# Tuning a helical minibinder against a fungal BTB protein

The target was a BTB domain-containing protein from Rhizophagus irregularis, possibly a single domain of it, and the binder was a 66-residue minibinder.

Target sequence: MVTRFFSKLSQNYIELLKDDEYYDITIEVGEDPDVKIFRAHMNILCYRSPYLRRIIKSNNKNNDNALAHIKLSNTSPEIFQIVLEYIYGGILSLDEKDTSDLLKVLATADKLSLQELVDYLQGYLIENKFEQLEQYFEFSQQISSNSNNLFKLQEFCTNLMVQSSEKVLKSLNFISLPENL

Starting design: SEEAIKQLMLSMFAKFFDNFPLRSKKMSKADIQAAKDKFMAKARKANLDELKELGKQLLKFIKENQ

Co-folded model of the target and the binder:
């Protein structure tokens, strides 16, 4: 029998992320004026994210004598903070997030190759945000089409498309005025 | 427009096939590619109502071979 003490371990790693101690890498996230620099820990990033492991390995070959630094595009500081808390402590705080933000978290999790989080978010969105996914169909479809790893969302969007509901067509602007108007 | 809907459906079907080898344990990569080629040739010639029916068949096919 194995006894597991995960709760405090999780909280301690969240504290490490927030206290900025012992960091050995900085991560630039976002675009002006919403750019933030995150201080982080390479061993945690590399063992939690296969994508970050590849990027960090490549960057170290190029700059042996400087503090490691990487830049992440196509995500925002707010979204990345949510993903970092998952990386460090396995904690996910989705309260009060609208569906578009949840889809952005999913897209960032997919980019970072965080398979557990990707699987969870797809199930969560489809089970709990079905109407909002339908209302935001164009965005949902764009996210699913840009990835090789969002199969459940692709299936969901394909099913909605073959049904051609009015909400789906409205989201895609297919129910718009004729071209000559 | 109807043409815009058709083109989106074709792209969605193609992407669905491209991602299926990552999830299928019943079909080889070559068999999936052959199925994709046959399906997409038929879909490119289909009207919108036929495309919706083909999409339902694709969803059933994927579910049965996952």
């Amino acid at each position: 029998m194995v006894t597991r003490f995960f709760s405090k371990l999780s909280q301690n790693y969240i504290e490490l992320l927030k206290d900025d101690e012992y960091y050995d890498i900085t991560i630039e996230v976002g675009e002006d004026p919403d750019v933030k620099i995150f201080r982080a820990h390479m061993n945690i990033l590399c063992y939690r994210s296969p994508y970050l492991r590849r990027i960090i390995k490549s960057n170290n070959k190029n700059n042996d004598n400087a503090l490691a630094h990487i830049k992440l595009s196509n995500t925002s500081p707010e979204i990345f903070q949510i993903v970092l808390e998952y990386i460090y402590g396995g904690i996910l705080s989705l309260d009060e997030k609208d569906t578009s933000d949840l889809l952005k978290v999913l897209a960032t999790a997919d980019k970072l190759s965080l398979q557990e989080l990707v699987d969870y978010l797809q199930g969560y969105l489809i089970e709990n945000k079905f109407e909002q996914l339908e209302q935001y169909f164009e965005f949902s479809q764009q996210i699913s089409s840009n990835s090789n790893n969002l199969f459940k969302l692709q299936e969901f969007c394909t099913n909605l498309m073959v049904q051609s509901s009015e909400k789906v067509l409205k989201s895609l602007n297919f129910i718009s005025l004729p071209e000559n108007l | 427009s109807e043409e815009a809907i058709k083109q989106l459906m074709l792209s969605m079907f193609a992407k669905f096939f491209d991602n299926f080898p990552l999830r299928s344990k019943k079909m080889s990569k070559a068999d999936i590619q052959a199925a994709k080629d046959k399906f997409m040739a038929k879909a490119r010639k289909a009207n919108l109502d036929e495309l919706k029916e083909l999409g339902k068949q694709l969803l059933k096919f994927i579910k049965e071979n996952q």

Nothing here was measured: the structures were predicted, and every statement about binding was inferred from them.

The starting design lay against a mostly helical face of the target. From the binder's first helix, Ile5, Leu8, Met9, Met12 and Phe13 covered a largely nonpolar patch around target Thr158, Met161 and Val162. Further along, Lys15 and Asn19 hydrogen-bonded to a target loop, while Phe16 and Arg23 rested on target Phe151. The third helix added Lys52, Lys56, Leu59 and Ile62, and the second stayed clear.

Each trial was made on the incumbent, the best design so far, and compared with it. Swaps always refer to the binder, and residues numbered above 66 belong to the target.

## Trial 1: I5V and L8A

Together, I5V and L8A were predicted to be severely damaging. Ile5 had packed against target Met161, and Leu8 against Met161 and Leu172. Val5 made no lasting contact and Ala8 only grazed Met161, so shortening both side chains probably left this greasy patch poorly covered.

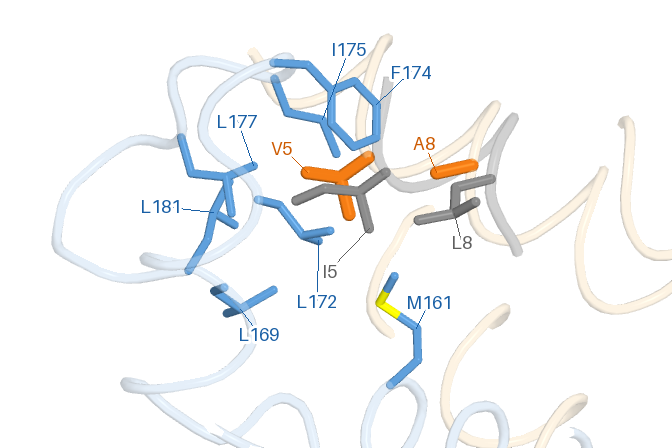
I5V and L8A near target Met161 and Leu172, with old side chains in gray, new ones in orange and target residues in blue. Throughout, dashed lines are the polar contacts of just the one model drawn; the discussion ignores those that don't recur across predictions.

## Trial 2: I5V and F16Q

With I5V and F16Q, predicted binding was essentially unchanged, and the incumbent stayed. Val5 only brushed target Met161 and Leu169. Gln16 traded the phenylalanine's packing on Phe151 and Glu155 for hydrogen bonds to Thr158 and the Gln154 backbone. This hinted that L8A had been the costlier swap in trial 1, although Gln16 might have offset a loss from Val5.

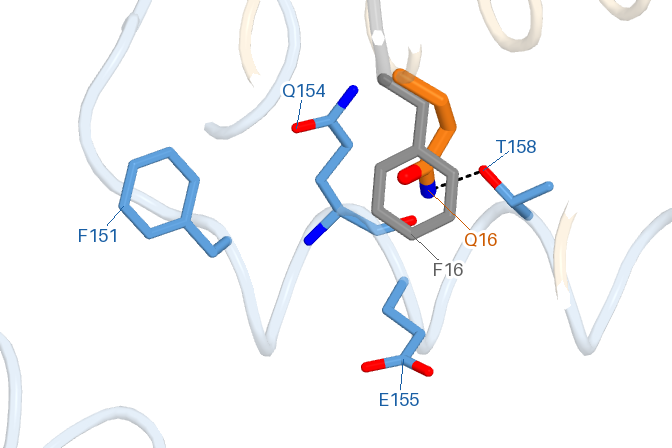
F16Q beside target Phe151, Gln154, Glu155 and Thr158.

## Trial 3: A4L and I5F

A4L with I5F was expected to reduce affinity. Leu4 reached target Phe174, where alanine had made no steady contact, and Phe5 kept Met161 while adding Leu169. The extra nonpolar packing looked useful, so the contacts did not explain the result.

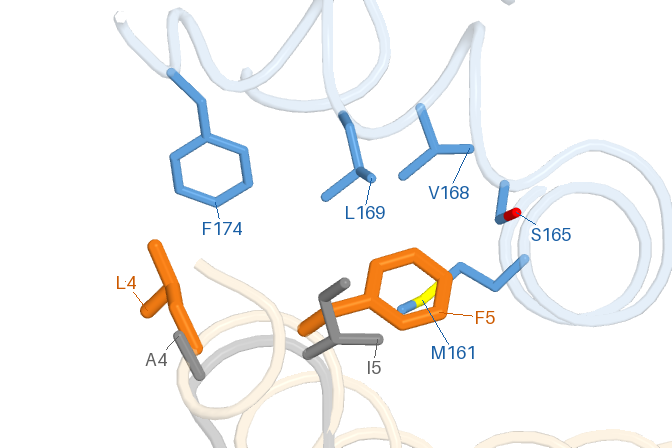
I5F and A4L near target Met161, Leu169 and Phe174.

## Trial 4: K6M and F16D

The pair K6M and F16D was predicted to be advantageous and became the incumbent. Position 6 had no steady target contact before or after. Asp16 gave up the ring's packing on target Phe151 and Glu155 and hydrogen-bonded to Thr158, whose hydroxyl is a natural partner for a carboxylate.

Elsewhere, binder Arg23 formed a salt bridge with Glu155 and Met12 reached Phe137, while Asn19 lost its contacts with Asn148 and Gln154, and Ile62 left Phe151. A small polar residue may have let the helix settle better, but a contribution from K6M could not be excluded.

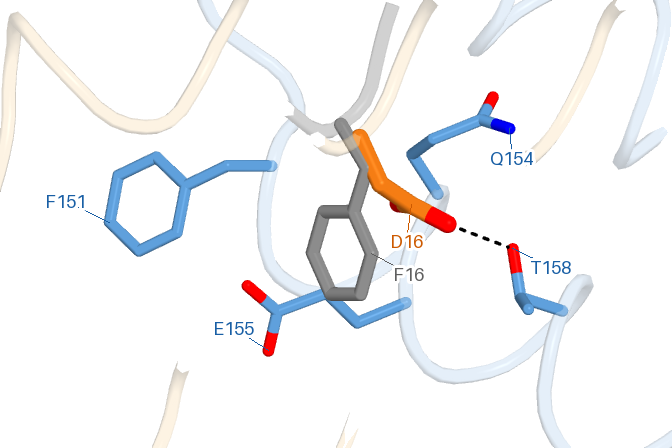
F16D among target Phe151, Gln154, Glu155 and Thr158.

## Trial 5: D16Q and I62A

Predicted binding fell with D16Q and I62A. The longer, neutral Gln16 hydrogen-bonded to target Gln154 instead of Thr158, and binder Met12 lost Phe137. Position 62, on the third helix, only skimmed Glu155 in either form. The visible changes pointed toward position 16, though alanine could also have loosened the binder's own packing.

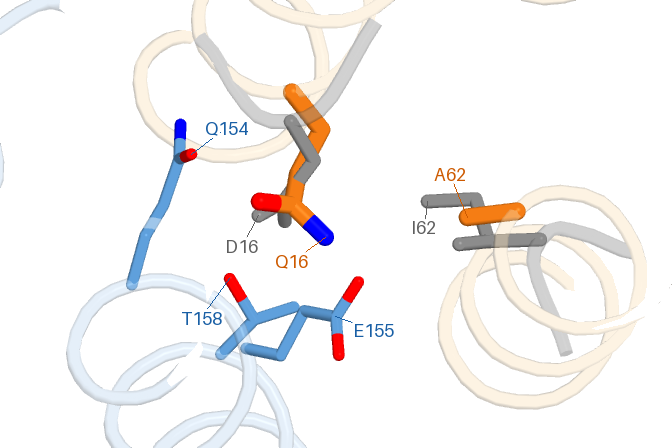
D16Q and I62A near target Gln154, Glu155 and Thr158.

## Trial 6: R23Y and K52F

Introducing R23Y and K52F was predicted to be damaging. Tyr23 still lay on target Phe151 but could not form arginine's salt bridge to Glu155. Phe52 still met Val162 but lacked lysine's hydrogen bond to Ser164. Binder Ile5 also lost Met161, and Met9 and Phe13 lost Val162. Both basic residues had combined packing with a polar bond, a double role the rings apparently failed to fill.

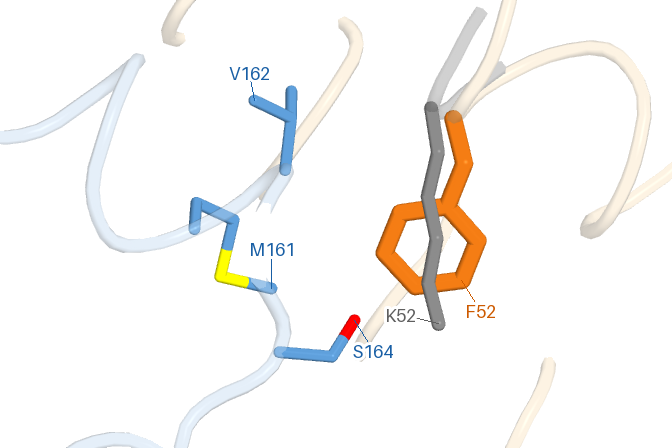
K52F beside target Met161, Val162 and Ser164.

## Trial 7: I5E and K52F

I5E and K52F were expected to reduce affinity sharply. Glu5 put a charge where isoleucine had packed on target Met161, and hardly engaged it. Phe52 again lost the Ser164 bond and now only grazed Met161 and Val162. Binder Leu8 also slipped off Leu172, and Met9 off Val162. The larger predicted loss than in trial 6 suggested that this nonpolar patch disfavored a carboxylate.

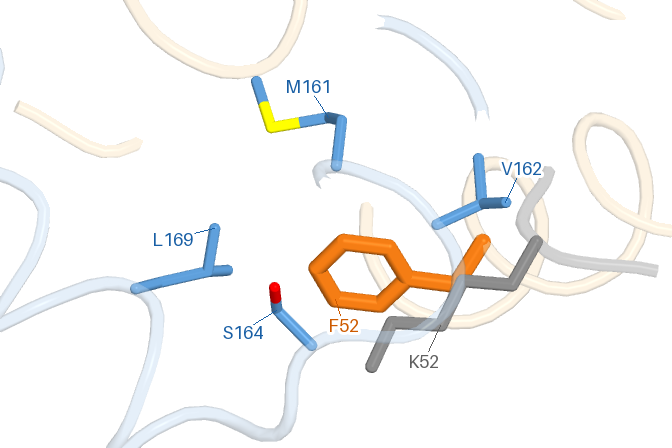
K52F near target Met161, Val162, Ser164 and Leu169.

## Trial 8: N19A and L59G

Predicted binding was greatly reduced by N19A and L59G. Asn19 had rested on target Phe151, and Leu59 on Glu155, Thr158 and Asn159. The variant could not be placed reliably, so its contacts were unknown. Both swaps removed packing surface, and glycine may also have destabilized the third helix.

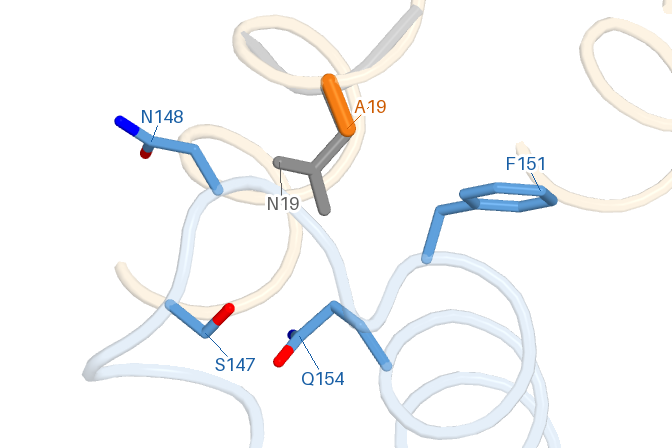
N19A near target Ser147, Asn148, Phe151 and Gln154, with the variant laid onto the incumbent's pose.

## Trial 9: F20L and I32V

F20L and I32V were expected to enhance affinity, and both were carried forward. Neither position, in the first and second helices respectively, held a steady target contact before or after. Binder Leu22, however, now packed on target Asn148 and Phe151, while Lys15 lost a bond to the Ser145 backbone and Leu59 left Glu155. Smaller side chains may have adjusted how the binder's helices sat together, an indirect effect attributable only to the pair.

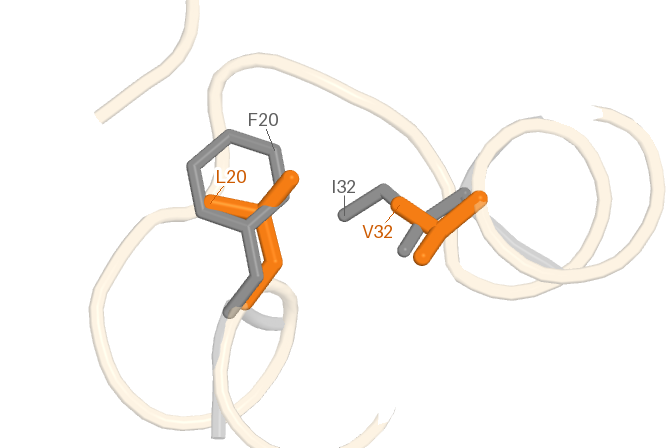
F20L and I32V, with no target residue close enough to be drawn.

## Trial 10: D16N and L59F

The combination of D16N and L59F was predicted to be damaging. Asn16 preserved the hydrogen bond to target Thr158 but lost aspartate's packing there, along with its charge. Phe59 retained leucine's contacts with Thr158 and Asn159 and added Glu155, while binder Leu8 lost Leu172. The Thr158 bond was thus no guarantee, and either the missing charge or the bulkier ring could have been responsible.

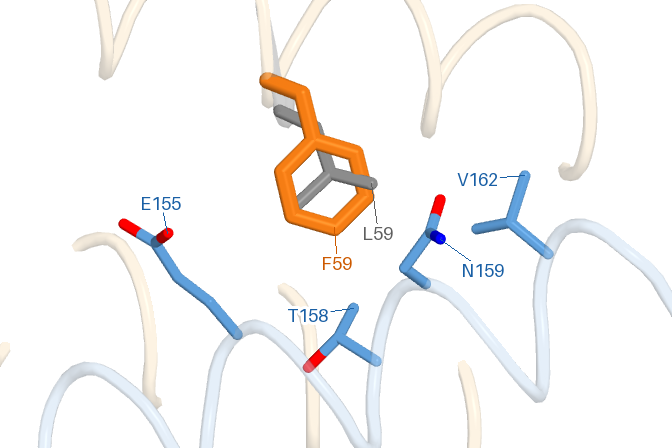
L59F against target Glu155, Thr158, Asn159 and Val162.

## Trial 11: M12I and L59H

A large drop in predicted binding followed M12I and L59H. Met12 had nestled among target Phe137, Gln141, Cys157, Thr158 and Met161, and Leu59 had covered Thr158 and Asn159. No trustworthy binding arrangement emerged. Short, branched isoleucine may have fitted poorly where flexible methionine had reached, and histidine made position 59 more polar.

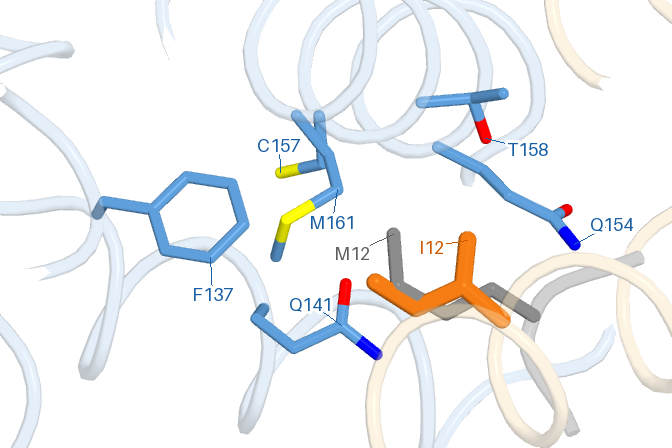
M12I among target Phe137, Gln141, Cys157, Thr158 and Met161.

## Trial 12: A4K and K15F

A4K and K15F were predicted to be strongly damaging. Lys4 gained a contact with target Ile175 that alanine had lacked. Phe15 kept lysine's packing on Ser145 and Gln154 but lost its hydrogen bonds to Asn148 and the Ser147 backbone, and binder Leu22 left Phe151. A ring with no polar group plausibly left this loop without a partner.

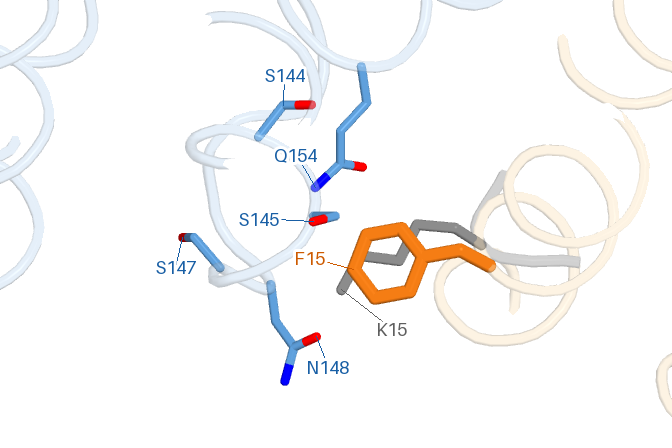
K15F beside target Ser145, Ser147, Asn148 and Gln154.

## Trial 13: D16Y and L59F

With D16Y and L59F, affinity was expected to decline. Tyr16 abandoned target Thr158, packed on Phe151, Gln154 and Glu155, and hydrogen-bonded to Glu155. Phe59 again added Glu155 to leucine's contacts, and binder Leu22 lost Phe151. Because L59F was shared with trial 10, it might have accounted for both setbacks, but so might the loss of Asp16.

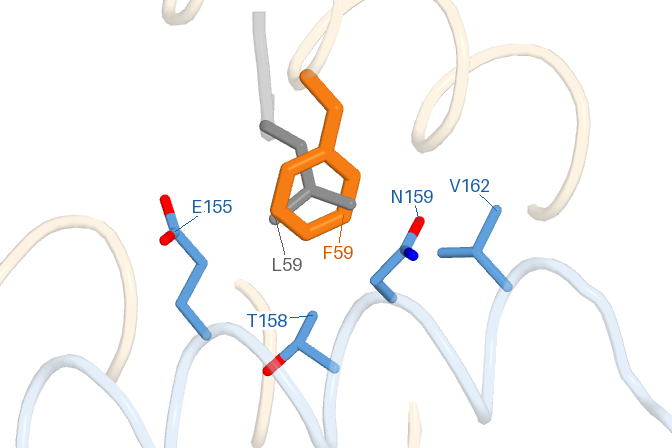
L59F next to target Glu155, Thr158, Asn159 and Val162.

## Trial 14: S1A and K15Q

S1A and K15Q were predicted to be tolerated, with no clear gain, so the incumbent remained. Position 1, at the binder's tip, still made no steady contact. Gln15 replaced lysine's bonds to target Ser147 and Asn148 with bonds to Gln154 and the backbones of Ser144 and Ser145. Alongside trial 12, this suggested that hydrogen bonding mattered more here than positive charge.

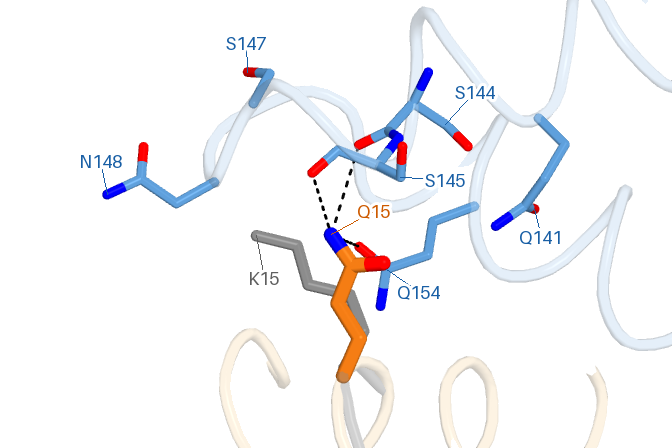
K15Q among target Ser144, Ser145, Ser147, Asn148 and Gln154.

## Trial 15: F13Y and K15L

Predicted binding dropped steeply with F13Y and K15L. Phe13 had packed on target Thr158 and Val162, and Lys15 had bonded to the loop, but the variant's position was too uncertain to read new contacts. Leucine's side chain cannot hydrogen-bond, which fitted the emerging pattern at position 15. Tyrosine's hydroxyl may also have been awkward in a nonpolar site.

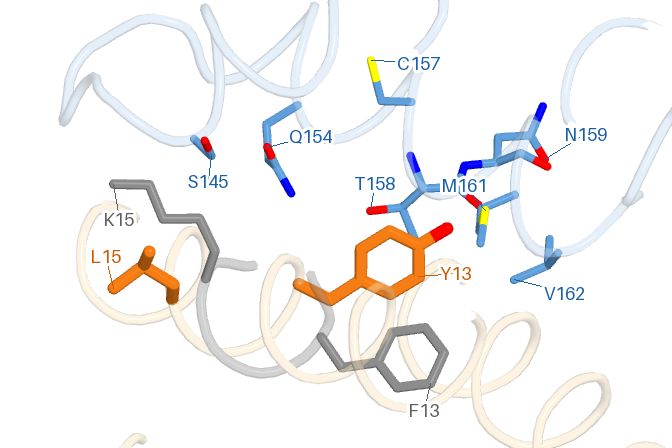
K15L and F13Y near target Ser145, Gln154, Thr158 and Val162, with the variant laid onto the incumbent's pose.

## Trial 16: S1N and M12F

The swaps S1N and M12F were expected to weaken binding. Asn1 just grazed target Leu169, where serine had made no steady contact. Phe12 kept all of methionine's packing partners and added a backbone hydrogen bond to Gln154. Other hydrogen bonds appeared nearby, although binder Leu8 lost Leu172. The contacts offered no clear explanation, but a rigid ring may have fitted less comfortably than methionine.

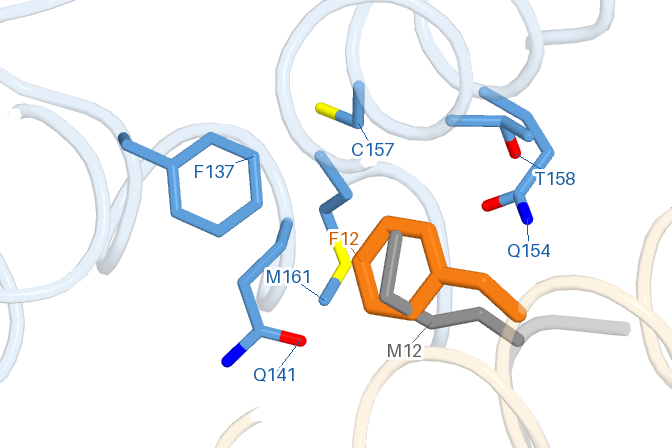
M12F among target Phe137, Gln141, Gln154, Cys157, Thr158 and Met161.

## Trial 17: S1L and A4L

S1L with A4L reduced predicted binding. Leu1 packed on target Leu169, unlike serine, while position 4 remained without a steady contact. Binder Leu8 again lost Leu172, but that had also happened without a net penalty in trial 2, so the cause was unclear. As in trial 3, added nonpolar bulk near the binder's tip did not pay.

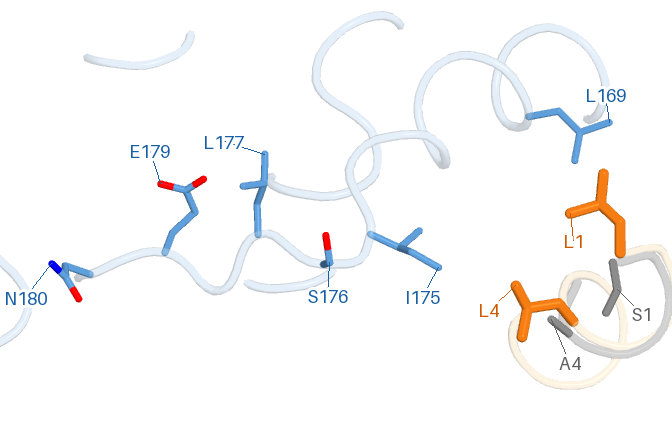
S1L and A4L near target Leu169, Ile175 and Leu177.

## The resulting design

The best design came from trial 9 and carried K6M, F16D, F20L and I32V. It was predicted to bind far better than the start, with a confidently modelled interface, although only Asp16 among the new residues held a steady target contact.

Final design: SEEAIMQLMLSMFAKDFDNLPLRSKKMSKADVQAAKDKFMAKARKANLDELKELGKQLLKFIKENQ

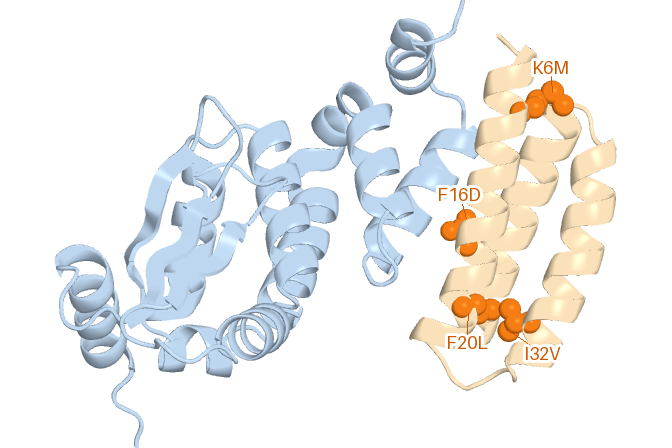
The whole final complex, with the target in pale blue, the binder in pale orange and side chains that differ from the start as orange spheres.

## What this target wants

Every trial combined swaps, so preferences at single positions remain inferences. The predictions favor a nonpolar stripe of binder Ile5, Leu8, Met9, Met12 and Phe13 over target Met161, Val162 and their neighbors, with flexible methionine at position 12 reaching toward Phe137 and Cys157.

Beyond that stripe, they favor polar partners: lysine or glutamine at binder position 15 for the region from target Ser144 to Asn148, aspartate at 16 for Thr158, and arginine at 23 for Glu155. Asn19, Leu22 and Arg23 cover target Phe151. On the third helix, they favor leucine at 59 against Thr158 and Asn159, and lysine at 52 to pack on Val162 and bond to Ser164.

The predictions argue against shortening positions 5 and 8 together, putting a charge at 5, making 15 nonpolar, or replacing Met12, Lys52 or Leu59 with the residues tried. Extra bulk at the binder's tip was also disfavored, even when it added contacts, whereas modest trimming away from the interface, as at positions 20 and 32, was worth exploring.